# Substitutions across the helical and strand faces of a minibinder for acetylglutamate kinase

The target was acetylglutamate kinase from Bacillota; the sequence shown may be one domain of it.

Target sequence: MYNSNYANENICYTYNQIQLINEFRKLWEQHIMWTRSFIISLVNDLGDLDPVTTRLLRNPTDFANSLRPFYGNEKAAKFEQLLKDHLLIASQLVTAAKKGDTQAVDSLRKKWYENADQIAMFLAQINPYWNQQTWQMMLYEHLKLVENEAVTRISGQYNENVSLFDSMEKQALAMADQMSYGIINQFYIQ

Starting binder, the initial parent sequence: KIRLSAKQFDKLADAFIKSPSERSRAVFQKIFSGGIDFDPDSDDFTIDYDEEEFKEDLKELGIELD

A model of the two together, with the target as the first chain:
């Protein structure tokens, strides 16, 4: 059983390694936090939906900016587009779920998981420490948690909805650690 | 300071990824330590590296950016 937050052998990290870990933990935390804010605003017809959506859509750009020094502009732009597509499909899925359009939800969920497959494949293509099957499984868990967050918000299960975020955060920070670990190892960050 | 087009920086990044060596890692560390600035209007990168030293380091690595 491996816990990404439980350092094997208690190895000390350098300043540069810690900064990378912190950066990707921030990016993934902001990803799930703004996703939650978006779901709440959309489902409850709140007046802040537009600025919340704008802020959420900055998250792919912020990811790209952090990747660009390592992978260059073309690869960073590709990840940005894949993550923007991920968020667009998510917004369409939550909108369909709010309307009770189960056929649209089923179709959009299929597209959403296909997008996750594309993300996992792309990450594995650019970094040998980013295993495709591992990323696919992590992204599938992330999508499952996000859909449960939307469903519990729509159905008024607020205690379940709030408690789900602890699981989302733990899972998102595991993805962040996998991402920074792969960069640290690929580029020998010291 | 050295300005690189997006295409030039992409070639540099690809060289470090595809052909890692002790020398290429040392060059990458100098680039990384000096900071990498990206201008989203021009897609140009700016690195803090001595120009003559950079040319010599790339020559030794066999990297051509043009």
């Amino acid at each position: 059983m491996y816990n990404s937050n439980y350092a094997n052998e208690n190895i000390c990290y350098t300043y540069n390694q810690i900064q990378l870990i912190n950066e990707f933990r921030k990016l993934w935390e902001q990803h799930i936090m703004w996703t939650r804010s978006f779901i709440i605003s959309l489902v409850n017809d709140l007046g802040d939906l537009d600025p919340v959506t704008t802020r959420l859509l900055r998250n792919p750009t912020d990811f790209a900016n952090s990747l660009r020094p390592f992978y260059g502009n073309e690869k960073a732009a590709k990840f940005e587009q894949l993550l923007k597509d991920h968020l667009l499909i998510a917004s369409q899925l939550v909108t369909a779920a709010k309307k009770g359009d189960t056929q649209a939800v089923d179709s959009l969920r299929k597209k959403w998981y296909e997008n996750a497959d594309q993300i996992a494949m792309f990450l594995a293509q650019i970094n040998p420490y980013w295993n495709q099957q591992t990323w696919q499984m992590m992204l599938y868990e992330h999508l499952k948690l996000v859909e449960n967050e939307a469903v519990t918000r729509i159905s008024g299960q607020y205690n379940e909805n709030v408690s789900l975020f602890d699981s989302m955060e733990k899972q998102a920070l595991a993805m962040a650690d996998q991402m920074s670990y792969g960069i640290i190892n690929q580029f020998y960050i010291q | 300071k050295i300005r690189l087009s997006a295409k030039q920086f992409d070639k540099l990044a690809d060289a470090f990824i595809k052909s890692p060596s002790e020398r290429s890692r040392a060059v990458f560390q100098k680039i990384f330590s000096g900071g990498i600035d990206f201008d989203p209007d021009s897609d140009d990168f700016t690195i803090d590296y001595d120009e003559e030293e950079f040319k010599e380091d790339l020559k030794e690595l066999g990297i051509e950016l043009d």

Structures and outcomes alike were computed, not measured: each change in binding reflects how a structure prediction model rated that variant's interface.

## Helices 1 and 2 against target residues Y71, F187 and Y188

The first candidate carried I17L. In the parent sequence, I17 sat on binder helix 1 and packed against target residues Y71 and F187. Carrying I17L, the binder was predicted to bind the target far less readily, so I17 was retained. L17 still packed against Y71 and F187 and also reached Q186. Both side chains are greasy and similar in size, and the contacts do not explain the drop.

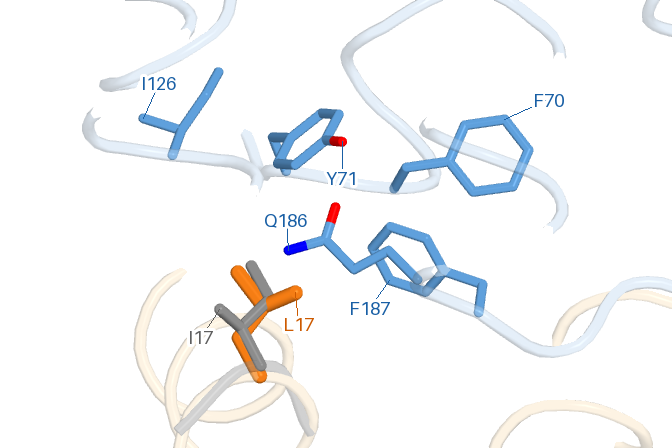
Close-up of I17L, old side chain gray and new one orange, with target residues F70, Y71, I126, Q186 and F187 in blue. Dashes in these pictures mark polar contacts in a single prediction; the text counts only contacts that most of the models share.

The next candidate carried F28I. F28, on binder helix 2, packed against target residues F70 and F187. F28I appeared strongly detrimental to predicted binding, and the parent sequence stood. I28 kept F187 and met Y188, but no longer touched F70. Elsewhere, binder residue I17 exchanged F187 for K75 and I126, Q29 packed against Y188, D10 lost its packing on G72, and F38 lost N73. A likely reason is that isoleucine lacks the flat aromatic ring that had rested between two target phenylalanines.

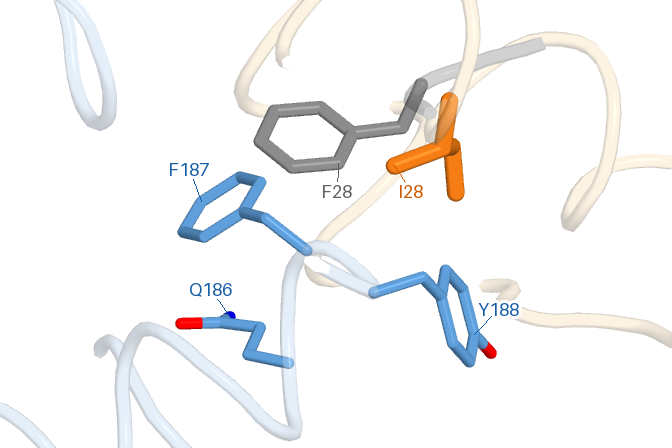
Close-up of F28I, the old binder laid onto the new pose, with target residues Q186, F187 and Y188.

R25G followed. R25, also on helix 2, packed against target residue Y188 and hydrogen-bonded to it. R25G tended to worsen modelled binding by a wide margin, and was not kept. G25 made hardly any contact with Y188, and binder residue Q29 lost its hydrogen bond to the Y188 backbone, while I17 gained packing on K75. Glycine has no side chain to replace what arginine supplied, which probably accounts for at least part of the loss.

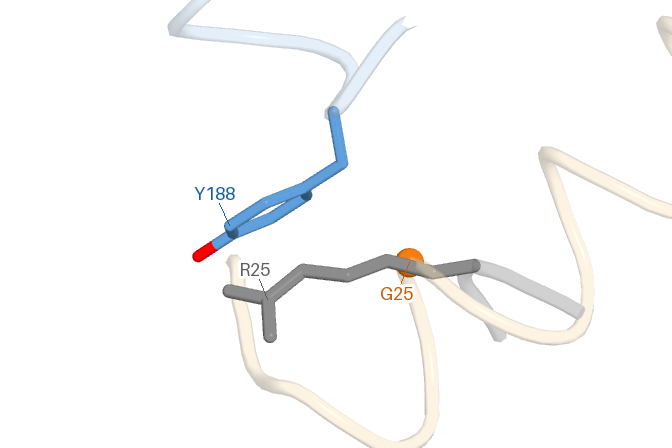
Close-up of R25G with target residue Y188.

Q29V was tried one helical turn further on. The Q29 side chain hydrogen-bonded to the backbone of target residue Y188. With Q29V taken on, the binder's engagement with the target was expected to be severely impaired, so Q29 stayed. V29 was not placed reliably by the model. Valine's side chain cannot form hydrogen bonds, so the loss of that link is a plausible cause.

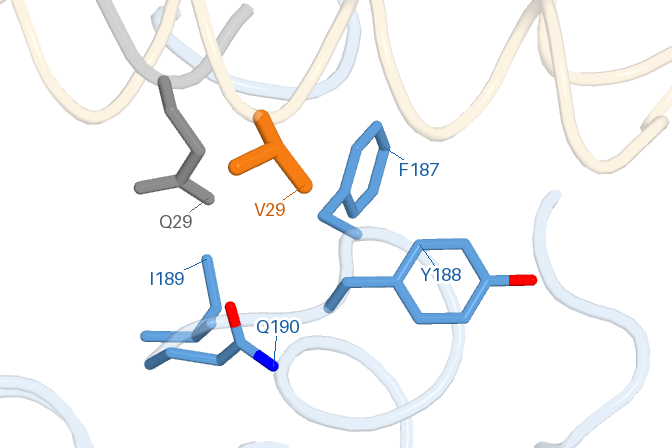
Close-up of Q29V with target residues F187, Y188, I189 and Q190.

A double candidate combined A13V and F28Y. A13, on helix 1, packed against target residue Y71; F28 packed against F70 and F187. In the event of this pair, affinity for the target was computed to fall greatly, and neither substitution was carried forward. Both new residues kept the contacts of the old ones. Around them, binder residue D10 lost G72, I17 traded F187 for K75, and F45 gained G72. The added bulk of V13 or the added hydroxyl of Y28 may have disturbed the packing, but the pair does not show which mattered.

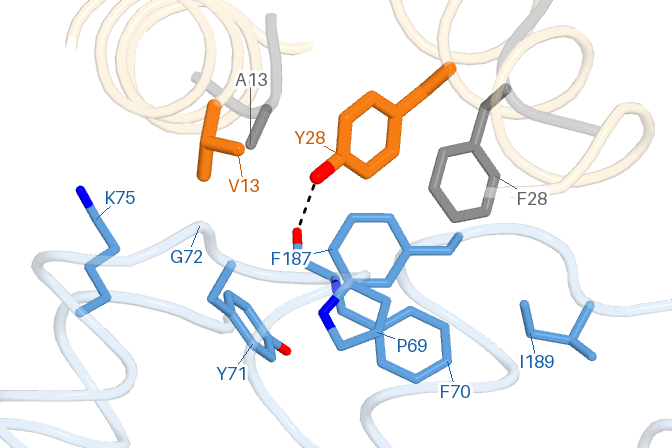
Close-up of A13V and F28Y with target residues P69, F70, Y71, G72, K75, F187 and I189.

R25Y returned to the arginine that packed against target residue Y188 and hydrogen-bonded to it. For the R25Y variant, predicted affinity relative to the parent sequence fell sharply, and R25 remained. The position of Y25 was too uncertain to read contacts from. Tyrosine is large and can hydrogen-bond, but it lacks arginine's positive charge and long, flexible chain; that difference may matter here.

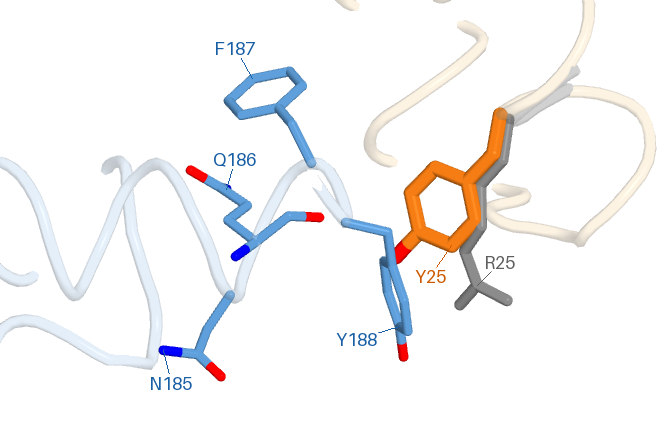
Close-up of R25Y, the variant laid onto the earlier design's pose, with target residues N185, Q186, F187 and Y188.

Another double candidate joined F28L and F32V. Both phenylalanines lay on helix 2 and shared target residue F70; F28 also packed against F187, and F32 against N16. With the two substitutions in place, the binder was predicted to bind far less readily, and the parent sequence was unchanged. Neither L28 nor V32 settled into a dependable position. Two aromatic rings were lost at once, a probable cost to the packing, though the shares of the two cannot be separated.

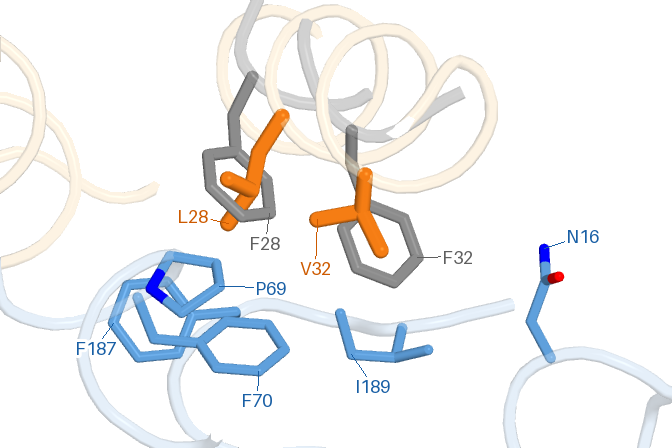
Close-up of F28L and F32V with target residues N16, P69, F70, F187 and I189.

## Helix 1 and the strands against the target's R68–E74 segment

F9I addressed the start of helix 1, where F9 packed against target residues P69 and G72. F9I appeared highly detrimental to predicted binding, so F9 was kept. The model gave no trustworthy placement for I9. Isoleucine is smaller than phenylalanine and has no ring, so it may have covered this surface poorly.

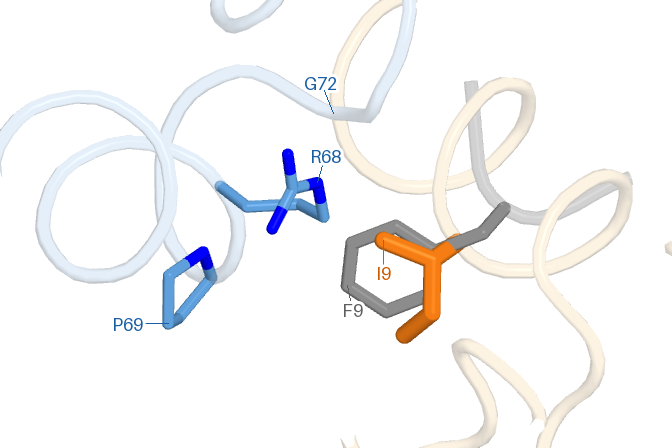
Close-up of F9I with target residues R68, P69 and G72.

The following candidate paired I17D with F38D. I17 packed against target residues Y71 and F187; F38, on binder strand 2, packed against R68 and N73. This pair tended to worsen modelled binding, again by a large amount, and was dropped. Both aspartates were left without a reliable pose. Placing a negative charge where I17 had met two aromatic residues was probably unfavorable; F38D lay near the positively charged R68, yet no separate effect can be assigned to it.

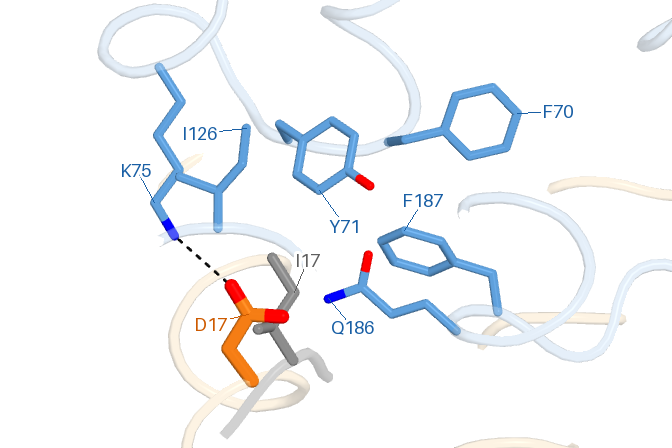
Close-up of I17D with target residues F70, Y71, K75, I126, Q186 and F187.

D10L altered a polar position on helix 1. The D10 side chain hydrogen-bonded to the backbone of target residues N73 and E74 and packed against G72, although its negative charge also lay close to that of E74. If the binder took on D10L, its engagement with the target was expected to be badly impaired, and D10 was retained. L10 had no well-defined position. Leucine removes the like charge but also the ability to hydrogen-bond, and the second effect seems the more important.

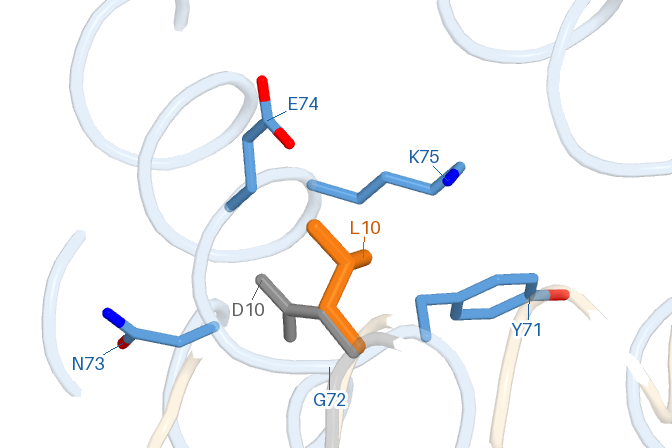
Close-up of D10L, the variant laid onto the earlier design's pose, with target residues Y71, G72, N73, E74 and K75.

D43L changed a residue on strand 3 that only grazed target residue N73. In the event of D43L, affinity for the target was computed to drop steeply, so the parent sequence persisted. L43 grazed N73 just as D43 had, while binder residue F38 lost its packing on N73. That single altered contact hardly explains so large an effect.

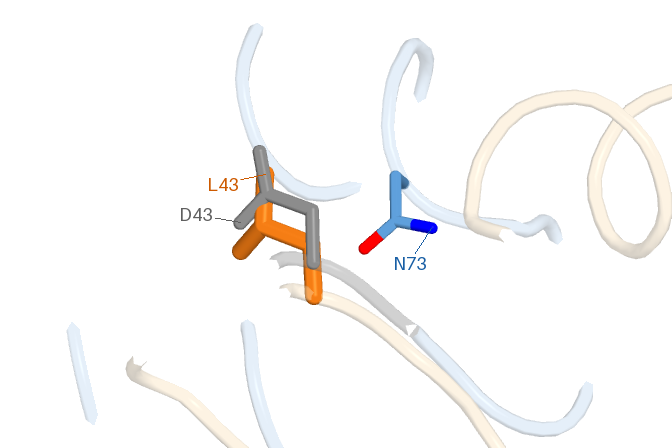
Close-up of D43L with target residue N73.

F9L revisited the phenylalanine packed against target residues P69 and G72. For the F9L variant, predicted affinity relative to the parent sequence fell far, and F9 remained. L9 could not be placed with confidence. As with isoleucine, the missing aromatic ring is a reasonable suspect.

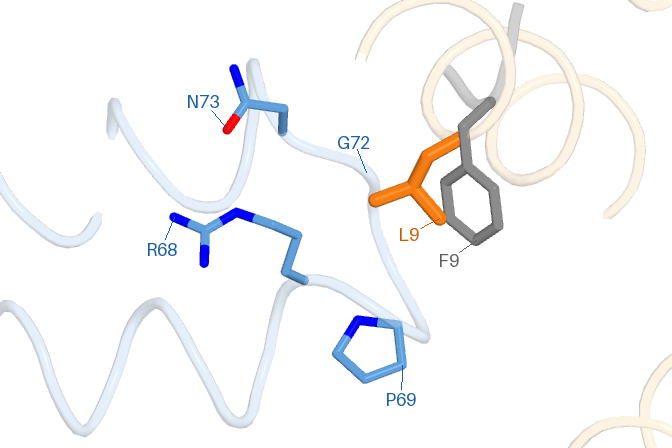
Close-up of F9L with target residues R68, P69, G72 and N73.

## Helix 2 around target residues F70 and Y188

The next candidate combined F28Y with I36S. F28 packed against target residues F70 and F187, and I36, on strand 2, packed against P69. With both substitutions, the binder was predicted to bind the target far less readily, and neither was adopted. Y28 and S36 both lacked a dependable pose. Serine is smaller and more polar than isoleucine, which may have weakened the packing on P69, but the part played by F28Y remains unresolved.

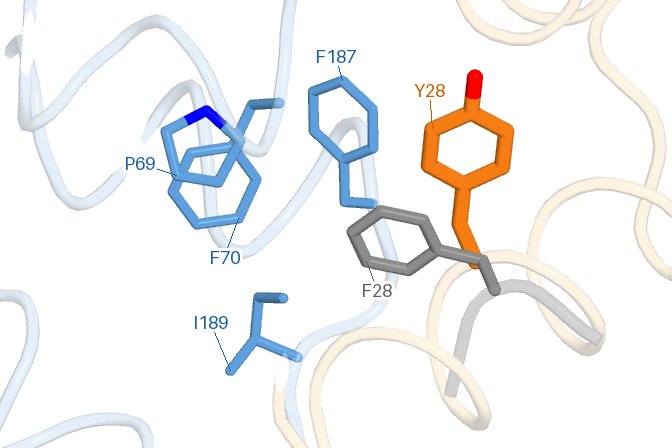
Close-up of F28Y with target residues P69, F70, F187 and I189.

Q29N shortened the side chain that hydrogen-bonded to the backbone of target residue Y188. Q29N appeared beneficial to predicted binding, and it was carried forward into a new parent sequence. The N29 side chain hydrogen-bonded to the backbone of both F187 and Y188. Asparagine keeps glutamine's amide group on a shorter chain, which apparently suits this stretch of exposed backbone.

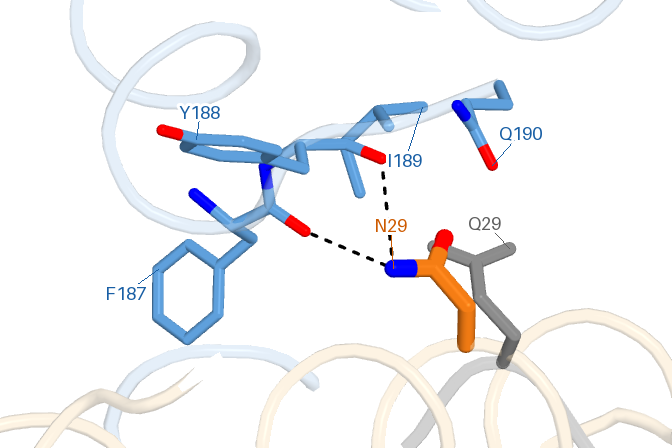
Close-up of Q29N with target residues F187, Y188, I189 and Q190.

## Both helices from target residue N16 to G72

F9L was then tested in the parent sequence containing N29, where F9 still packed against target residues P69 and G72. Here too, F9L tended to worsen modelled binding by a wide margin, and F9 was kept. L9 packed against R68 instead. Binder residues F38 and F45 both lost N73, while F28 gained I189, N29 hydrogen-bonded to the Q190 backbone, and S33 hydrogen-bonded to N16. The new contacts did not offset the loss, which again may trace to the missing ring.

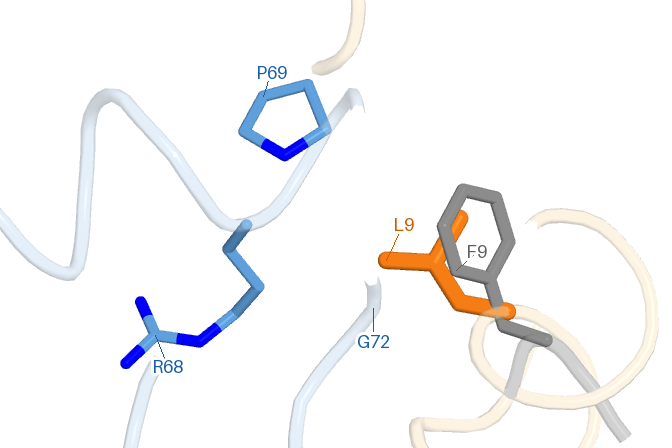
Close-up of F9L with target residues R68, P69 and G72.

A13G and F32Y were combined next. A13 packed against target residue Y71, and F32, in this parent sequence, packed against F70 and I189. With both taken on, the binder's engagement with the target was expected to be impaired, though less drastically than in the earlier setbacks, and the parent sequence stood. G13 held no steady contact with the target, whereas Y32 kept F70 and I189 and added N16. The loss of alanine's small methyl group may have contributed, but the pair does not isolate it.

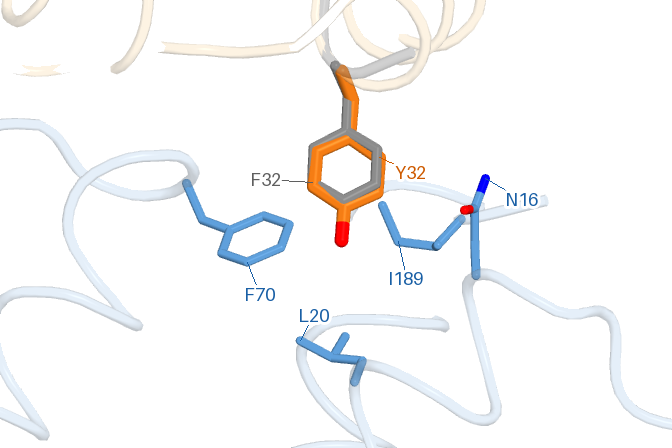
Close-up of F32Y with target residues N16, L20, F70 and I189.

F32Y also appeared alongside F9Y. F9 packed against target residues P69 and G72, and F32 against F70 and I189. In the event of this pair, affinity for the target was computed to increase, and both substitutions entered the parent sequence. Y9 kept its packing and its side chain hydrogen-bonded to the P69 backbone; Y32 again packed against N16, F70 and I189. Tyrosine retains the ring and adds a polar hydroxyl, a likely advantage at position 9, but the gain belongs to the pair.

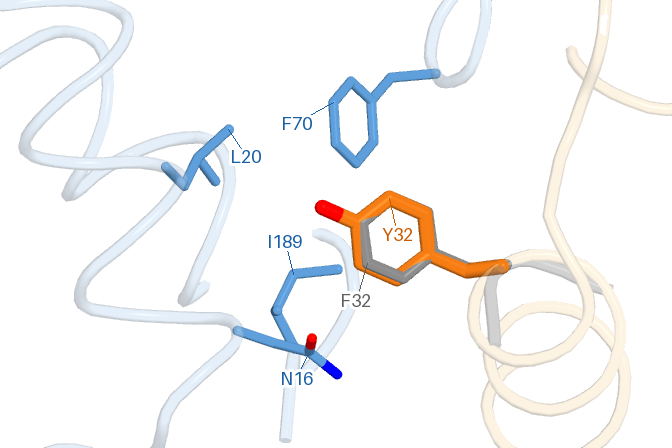
Close-up of F32Y with target residues N16, L20, F70 and I189.

## The resulting interface

The best design overall carried F9Y, Q29N and F32Y, and its predicted binding was far better than that of the starting binder.

Final binder: KIRLSAKQYDKLADAFIKSPSERSRAVFNKIYSGGIDFDPDSDDFTIDYDEEEFKEDLKELGIELD

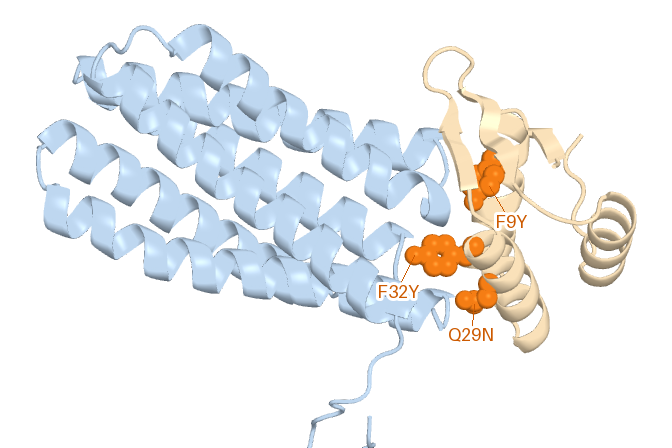
The whole final complex, with the target in pale blue, the binder in pale orange, and the side chains that differ from the start as orange spheres.

## What this target wants from a binder

The predictions favor an aromatic side chain at binder position 9, against target residues P69 and G72. Isoleucine and leucine were both far worse there, while tyrosine was accepted together with F32Y. At position 28, phenylalanine between F70 and F187 is favored: isoleucine alone was far worse, and leucine and tyrosine failed only in combinations. Tyrosine at position 32 suits contact with N16, F70 and I189, but its own effect is unproven, since it appeared in one better pair and one worse pair.

Polar side chains are favored where the target exposes backbone. Position 29 calls for a side-chain amide, with asparagine preferred over glutamine and valine to be avoided. Position 10 calls for aspartate, which hydrogen-bonds to the backbone of N73 and E74. Arginine is favored at position 25 beside Y188, over glycine or tyrosine; in the final model it packed there without the earlier hydrogen bond.

Isoleucine is favored at position 17 near Y71 and F187, although its advantage over leucine is unexplained. Alanine at 13, isoleucine at 36 and phenylalanine at 38 are best kept, with less certainty, because their replacements were tried only in pairs. D43 also merits caution despite its slight contact with the target. D14, which forms a salt bridge with K75, was never varied, nor were A6 and F45, which pack on the R68–N73 stretch; their value is inferred from contacts alone.